# A helical minibinder on the face of a PAS domain

The surface covered by this binder was made of a helix, the strands beside it, and the loops at their edges. It mixed nonpolar side chains with serines, charged groups and exposed backbone, and it belonged to a PAS domain S-box-containing protein from Gammaproteobacteria.

Target sequence: MSVSVVSAEVAIMSQLSLELFKQSIEKSLDIVLIMEANFEDVGGSTIVYVNQAFCDTFGFSKDEMIGKTPRMLQGEQTDKMTRMEIRVSLKQKKPLTSTILNYTKSGNPLWLDINIVPLEDDSGQVTHFFATERVISENL

The binder, 92 residues long, laid its second and third helices across that surface.

Starting design: MAKRLTPEEKRQLNRKVARWKRRMARYGRRGNKRRILATFDEALLDLGETFERVDDPESQAFLYGLALKSFVANIQALWEARRRRRRRARRR

The predicted pose of the binder on its target:
């Protein structure tokens, strides 16, 4: 349940490159989430990993987030059309970028630029989504 | 004595990453998975050499960000290469 799920996408990397990459996921100032893809469940993709930048920004611990969906970070003022467009893109197994309103554990707004890309296993099946996020505003 | 990245070095690194991303995108449009992966490895090896020369947390965070951006570009290029192959298979 670690960053090792992304290693399949980079199988010919040297050991040195792989070590830098793994550190980059956990220690980057950019927010990273990894989600398990679930195309059969309306509940959607389940979070299996968040990095330290996520935890510092949102105020949740890693343990609090594992097993949850990104929906828990949204609120009443989060645009419903944006939520639907993201959901459709993930169901279609497509990379996407979007801007969406989320909230910290304390209820503070965060406007995020998000970039989500699908990760495939060796058989070509999308098994996970890799998301990076950047805070662009902390105001409604 | 701590070694920091200068603003000029950061600009040069940004330009190098932009070039690697364009190469990976081009290989993605051609369906060349092997060259996409090799380009990403080349980028991370180069960033790793720079990482060995710095010990300042801010400079290290900058390099981690570049490695992460390079990974996202790698995955986007791989997705394009796979999509091209799927479309060709359906077209037959």
């Amino acid at each position: 349940m670690s960053v090792s799920v992304v290693s399949a996408e980079v199988a010919i990397m040297s050991q040195l490159s792989l070590e830098l990459f793994k550190q980059s996921i956990e220690k980057s100032l950019d927010i990273v989430l990894i989600m398990e893809a679930n195309f059969e469940d309306v509940g959607g993709s389940t979070i299996v990993y968040v990095n330290q930048a996520f935890c510092d920004t949102f105020g949740f611990s890693k343990d609090e987030m594992i097993g949850k969906t990104p929906r828990m970070l949204q609120g009443e003022q989060t645009d419903k059309m944006t939520r639907m467009e993201i959901r459709v893109s993930l169901k279609q197994k497509k990379p996407l970028t979007s801007t969406i309103l989320n909230y910290t554990k304390s209820g503070n707004p965060l406007w995020l630029d998000i970039n989500i890309v699908p990760l495939e296993d060796d058989s070509g099946q999308v098994t996970h989504f890799f998301a990076t996020e950047r805070v662009i505003s902390e105001n409604l | 004595m701590a070694k920091r990245l200068t603003p000029e070095e950061k600009r040069q690194l940004n330009r190098k990453v932009a070039r690697w991303k364009r190469r990976m995108a081009r290989y993605g449009r051609r369906g060349n998975k092997r060259r996409i992966l090799a380009t990403f490895d080349e980028a991370l090896l180069d960033l790793g050499e720079t990482f060995e020369r710095v010990d300042d947390p801010e400079s290290q965070a900058f390099l981690y960000g570049l490695a992460l951006k390079s990974f996202v570009a790698n995955i986007q290029a791989l997705w394009e290469a796979r999509r091209r192959r799927r479309r060709r298979a359906r077209r037959r």

Nothing here was measured at the bench: the structures were computed, and so was the verdict on every mutant. Each mutant was compared with the best design up to that point, which we will call the parent.

## Helix 3 and its neighbours on helix 2

L68F gave a far poorer predicted binder. In the parent, Leu68 on helix 3 rested against Val32, Phe130 and Thr132 of the target's strands. With phenylalanine there, the binder could not be placed reliably. The swap kept the position nonpolar, so the ring's size or shape was the likely problem.

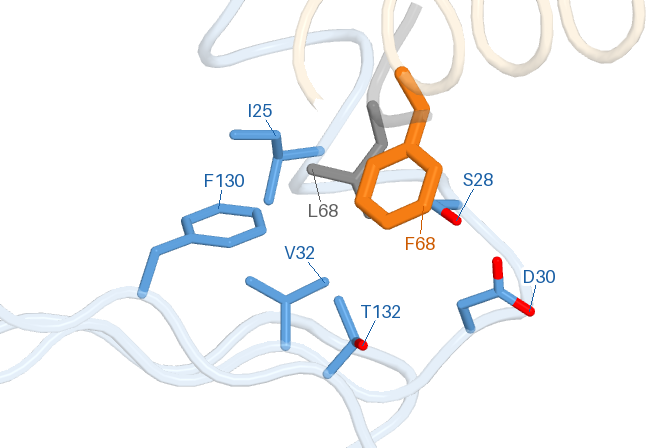
The L68F swap, with the old side chain in gray, the new one in orange, and target residues including Val32, Phe130 and Thr132 in blue. Each close-up shows one of several predicted models, with close polar atoms joined by dashes; the description keeps to bonds found in a majority of the models.

Next door, A67Q was predicted to weaken binding. The binder's Ala67 had only grazed target Ser24, and glutamine made fuller contact with it. Elsewhere, though, binder Leu45 lost its backbone hydrogen bond to target Ser17, while binder Tyr64 and Trp79 came away from target Leu20 and Pro118, respectively. The longer side chain may have propped the surfaces apart.

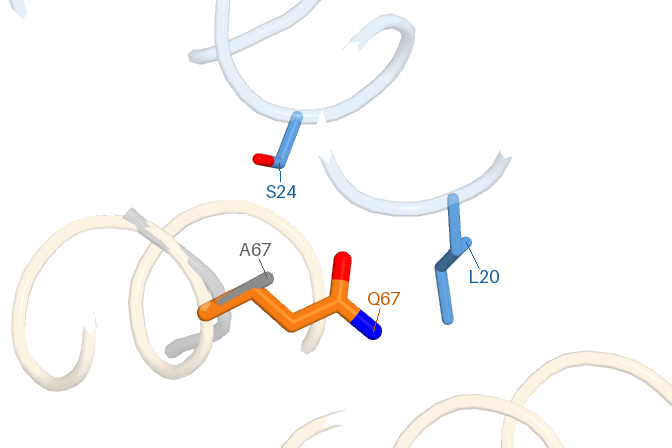
The A67Q swap beside target Leu20 and Ser24.

The double mutant L45Q/L68H was a much poorer predicted binder, with no dependable pose. Leu45, on binder helix 2, had bonded to target Ser17 through its backbone, which glutamine could in principle also do. Histidine, however, brought a polar ring to the mostly nonpolar site around target Val32 and Phe130. That made L68H the likelier cause, although the pair did not separate the two.

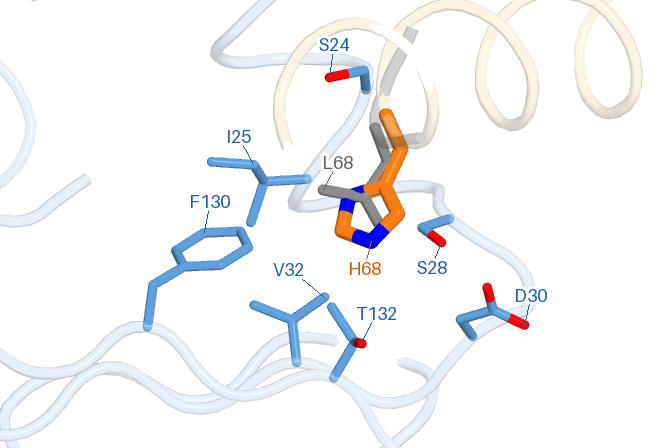
The L68H swap near target Val32, Phe130 and Thr132.

On helix 2, L44D was predicted to weaken binding sharply. The binder's Leu44 had nestled among target Met13, Ser17 and Phe21, and the mutant had no convincing placement. Burying a carboxylate against methionine and phenylalanine would strip away its water without offering an opposite charge, which probably explained the result.

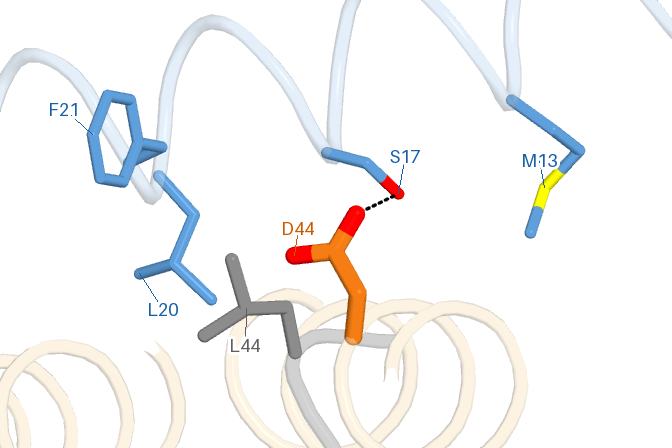
The L44D swap among target Met13, Ser17, Leu20 and Phe21.

Back on helix 3, L68A made a far poorer predicted binder, again with an uncertain pose. A methyl group presumably could not fill the space that leucine had occupied against target Val32, Phe130 and Thr132. With larger, more polar and smaller replacements all faring badly, the site seemed to need a closely fitted nonpolar side chain. The starting design remained the parent.

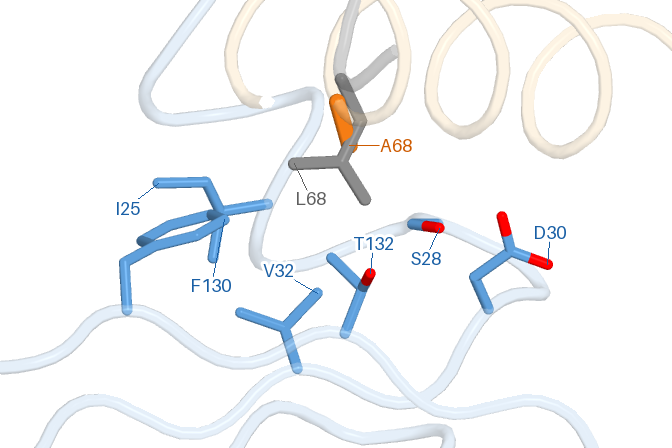
The L68A swap facing target Val32, Phe130 and Thr132.

## Along helix 3, from strand to loop

I75R was predicted to strengthen binding, and it became the parent. The binder's Ile75 had touched target Glu9, Val117 and Leu119; arginine kept the valine and leucine contacts, as its long hydrocarbon stem allows. Nearby, binder Leu68 shifted from target Val32 and Thr132 toward Ser24 and Ile25, and binder Phe71 traded target Val10 for Leu119. That resettling may have helped, as may a positive charge near target Glu9, though this model showed no salt bridge between them.

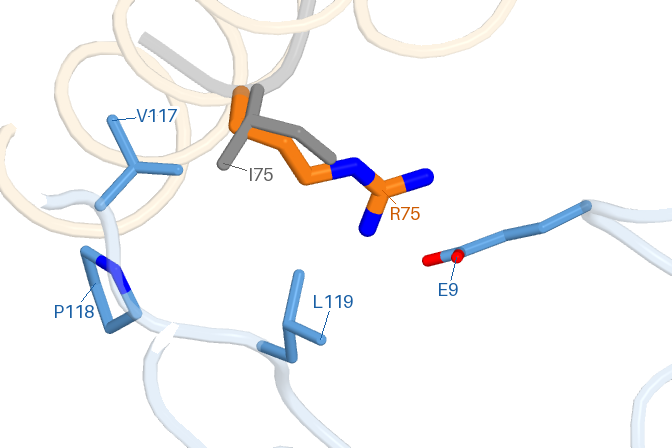
The I75R swap with target Glu9, Val117 and Leu119.

Earlier in the same helix, A61D gave a better predicted binder and was carried forward with I75R. The binder's Ala61 had simply leaned on Leu29 in a target loop. Aspartate kept that contact and added a hydrogen bond to the same residue's backbone, while binder Ala67 came to rest on target Leu20. Loops often leave backbone amides available, and the short carboxylate appeared well placed to use one.

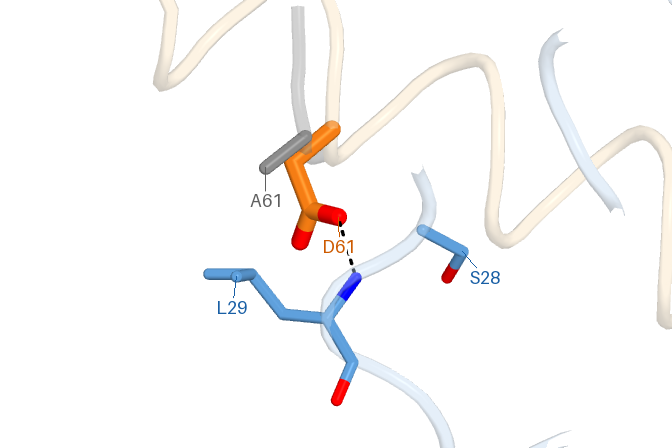
The A61D swap next to target Ser28 and Leu29.

L45Q/R75A left predicted binding about the same, so the parent stayed. In this parent's model, Arg75 did reach target Glu9, through a salt bridge and a hydrogen bond to its backbone. Alanine gave up those and the contact with target Leu119, keeping only Val117, while binder Gln45 preserved the backbone bond to target Ser17. New contacts, including binder Val72 against target Phe130, may have compensated. At least in this pairing, the salt bridge was dispensable.

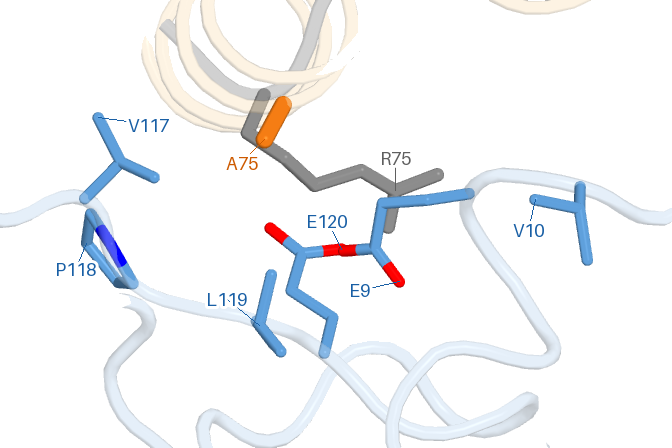
The R75A swap opposite target Glu9, Val117 and Leu119.

## The target helix and the flanking loops

Y64W, on helix 3, was predicted to weaken binding greatly. The binder's Tyr64 had lain along target Leu20, Gln23, Ser24, Lys27 and Ser28, hydrogen bonding to Gln23. Tryptophan covered much of that stretch but lost the bond and the Leu20 contact, and binder Leu45 lost its backbone bond to target Ser17. The wider ring seemed to disturb how the helices sat together.

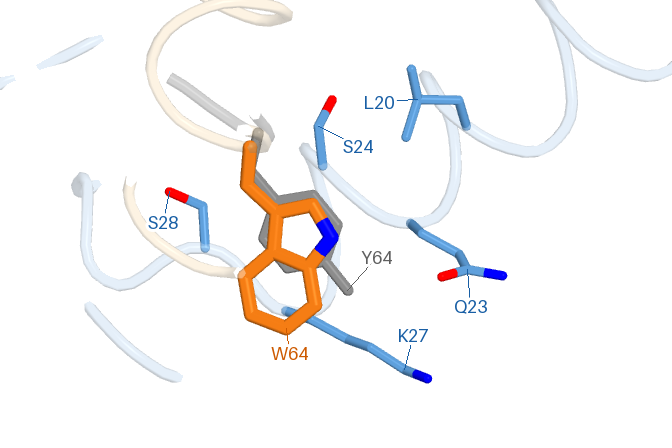
The Y64W swap along target Leu20, Gln23, Ser24, Lys27 and Ser28.

Farther along helix 3, W79A produced a much poorer predicted binder. The binder's Trp79 had lain against Lys94 and Pro95 in a target loop and hydrogen bonded to the backbone of Lys93. Alanine offered neither a broad face nor a side-chain donor, and no trustworthy complex emerged.

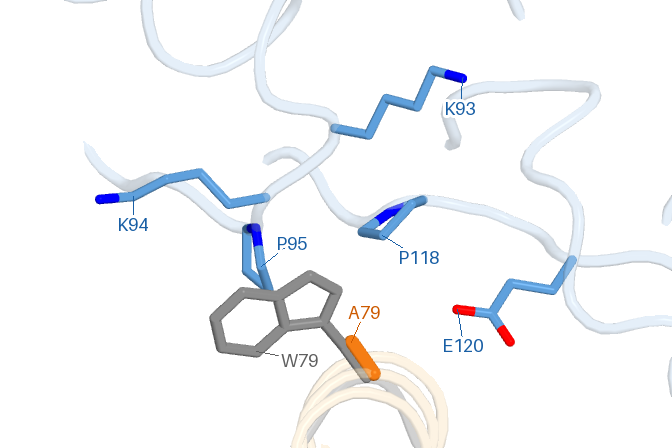
The W79A variant laid onto the parent's pose, near target Lys93, Lys94 and Pro95.

With D61L, binding was predicted to weaken steeply. Leucine still touched target Leu29 but could not make aspartate's hydrogen bond to its backbone, and binder Asp41 also lost its bond to the backbone of target Ser14. Since aspartate outdid both alanine and leucine, the polar bond probably mattered more here than nonpolar contact.

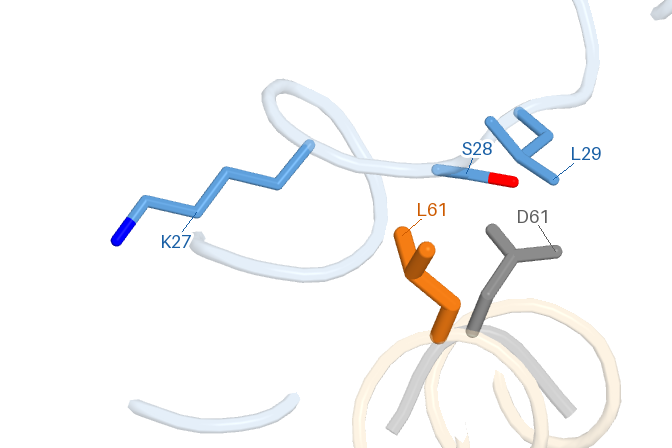
The D61L swap beside target Lys27, Ser28 and Leu29.

F51K/R84E was a better predicted binder, and both swaps passed into the parent. On binder helix 2, Phe51 had rested on target Leu20 and Gln23; lysine instead hydrogen bonded to Gln23, while binder Tyr64 gave up its own bond to that residue. Binder Asp41 also gained hydrogen bonds to target Ser14 and Ser17. Binder position 84 made no lasting contact before or after. The lysine offered the more visible explanation, but the charge reversal could have acted indirectly, and neither swap was tested alone.

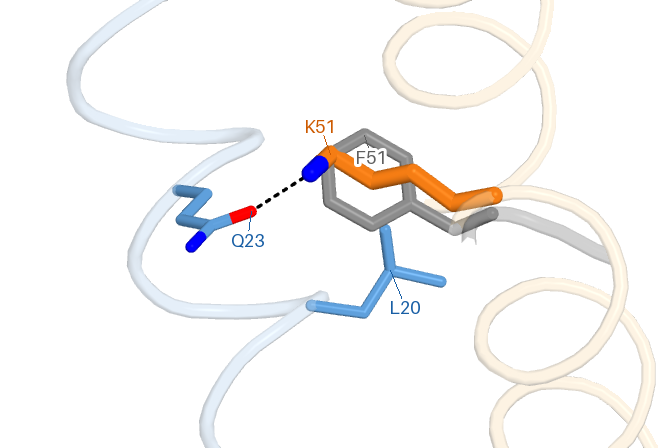
The F51K swap with target Leu20 and Gln23.

W79Q was predicted to weaken binding severely, and the binder's position became uncertain. Glutamine could in principle donate a hydrogen bond to the backbone of target Lys93, as tryptophan had. It lacked the flat ring that had covered target Lys94 and Pro95, suggesting that a donor alone was not enough.

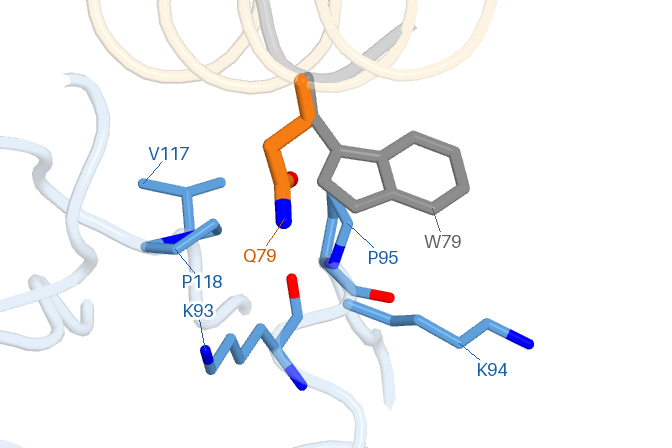
The W79Q variant superimposed on the parent's pose, with target Lys93, Lys94 and Pro95.

## Across both binder helices

L44S/Y64L yielded a far poorer predicted binder. At binder position 44, serine kept target Ser17 but lost Met13, Leu20 and Phe21. At position 64, leucine retained most of tyrosine's partners but also let go of target Leu20. Backbone hydrogen bonds between binder helix 2 and target Ser14 and Ser17 disappeared, and added contacts on the target's strands did not make up the difference. Uncovering the nonpolar side of the target helix was a plausible cause, with each swap's share unknown.

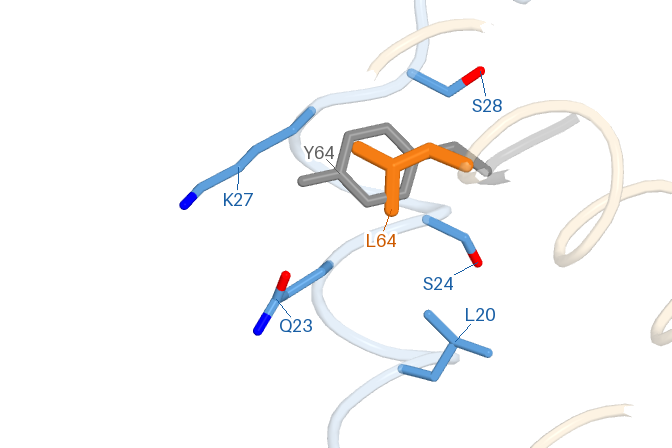
The Y64L swap alongside target Leu20, Gln23, Ser24, Lys27 and Ser28.

K51M/R82F was predicted to weaken binding by a wide margin. In the parent, Lys51 had hydrogen bonded to target Gln23, and Arg82 on helix 3 had formed a salt bridge with target Glu120. Neither nonpolar replacement could supply those interactions, and the mutant found no reliable pose. Either loss, or both, might have been responsible.

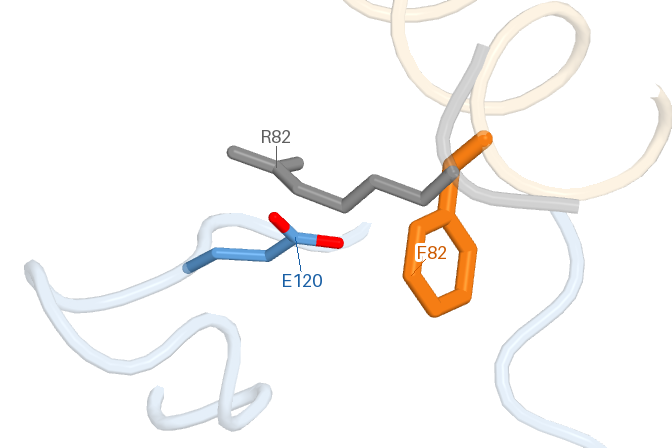
The R82F swap near target Glu120.

W79M was a much poorer predicted binder, with no clear placement on the target. Methionine was nonpolar but flexible, and it could not replace tryptophan's hydrogen bond to the backbone of target Lys93. Together with alanine and glutamine, it suggested that this loop favored a rigid face and a donor in the same side chain.

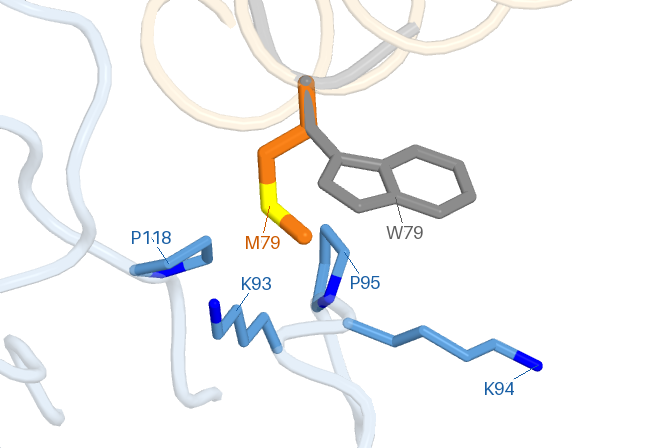
The W79M variant overlaid on the parent's pose, beside target Lys93, Lys94 and Pro95.

On helix 2, L47Y was predicted to weaken binding drastically. The binder's Leu47 had only brushed target Leu20, yet the mutant could not be positioned with any certainty. So light a contact did not explain so large an effect, though tyrosine may have crowded the interface or the binder's own fold.

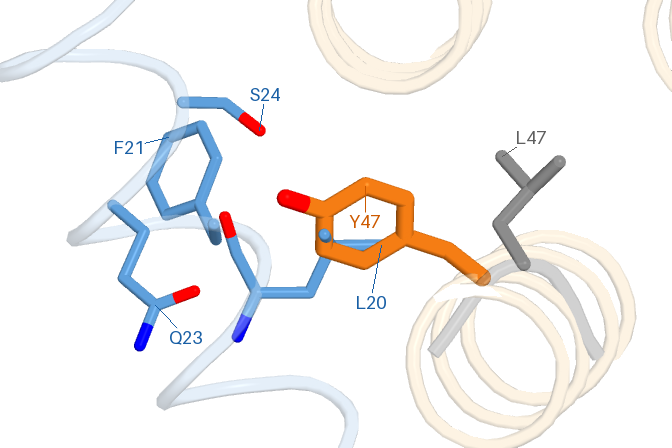
The L47Y variant laid onto the parent's pose, near target Leu20, Phe21, Gln23 and Ser24.

## The whole interface

The best design overall carried F51K/A61D/I75R/R84E. It was a far better predicted binder than the starting design, and its interface was modelled with confidence.

Final design: MAKRLTPEEKRQLNRKVARWKRRMARYGRRGNKRRILATFDEALLDLGETKERVDDPESQDFLYGLALKSFVANRQALWEARRERRRRARRR

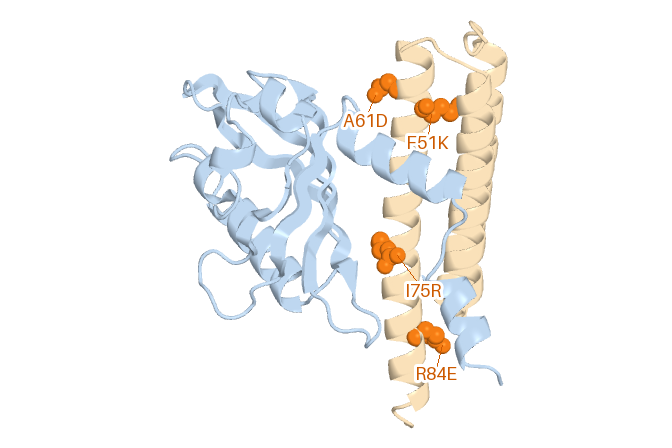
The final complex, with the target in pale blue, the binder in pale orange, and side chains that differ from the start as orange spheres.

What, then, did this target want from a binder? The predictions favored closely fitted anchors: leucine at binder position 44 against target Met13 and Phe21, tyrosine at 64 along the target helix, leucine at 68 between that helix and the strands, and tryptophan at 79 on the target's Lys93 to Pro95 loop.

Around those anchors they favored polar partners, most clearly aspartate at binder position 61 for the backbone of target Leu29. The best model also paired binder Asp41 with target Ser14 and Ser17, binder Lys51 with target Gln23, and binder Arg82 with target Glu120, although none of these was tested alone. At binder position 75, arginine outdid isoleucine, but alanine served about as well as arginine when paired with L45Q.

The predictions argued against resizing the anchors or making them polar, against trading the surrounding polar partners for nonpolar ones, and against adding bulk at binder positions 47 and 67, where light contact with the target did not seem to mean there was room to spare.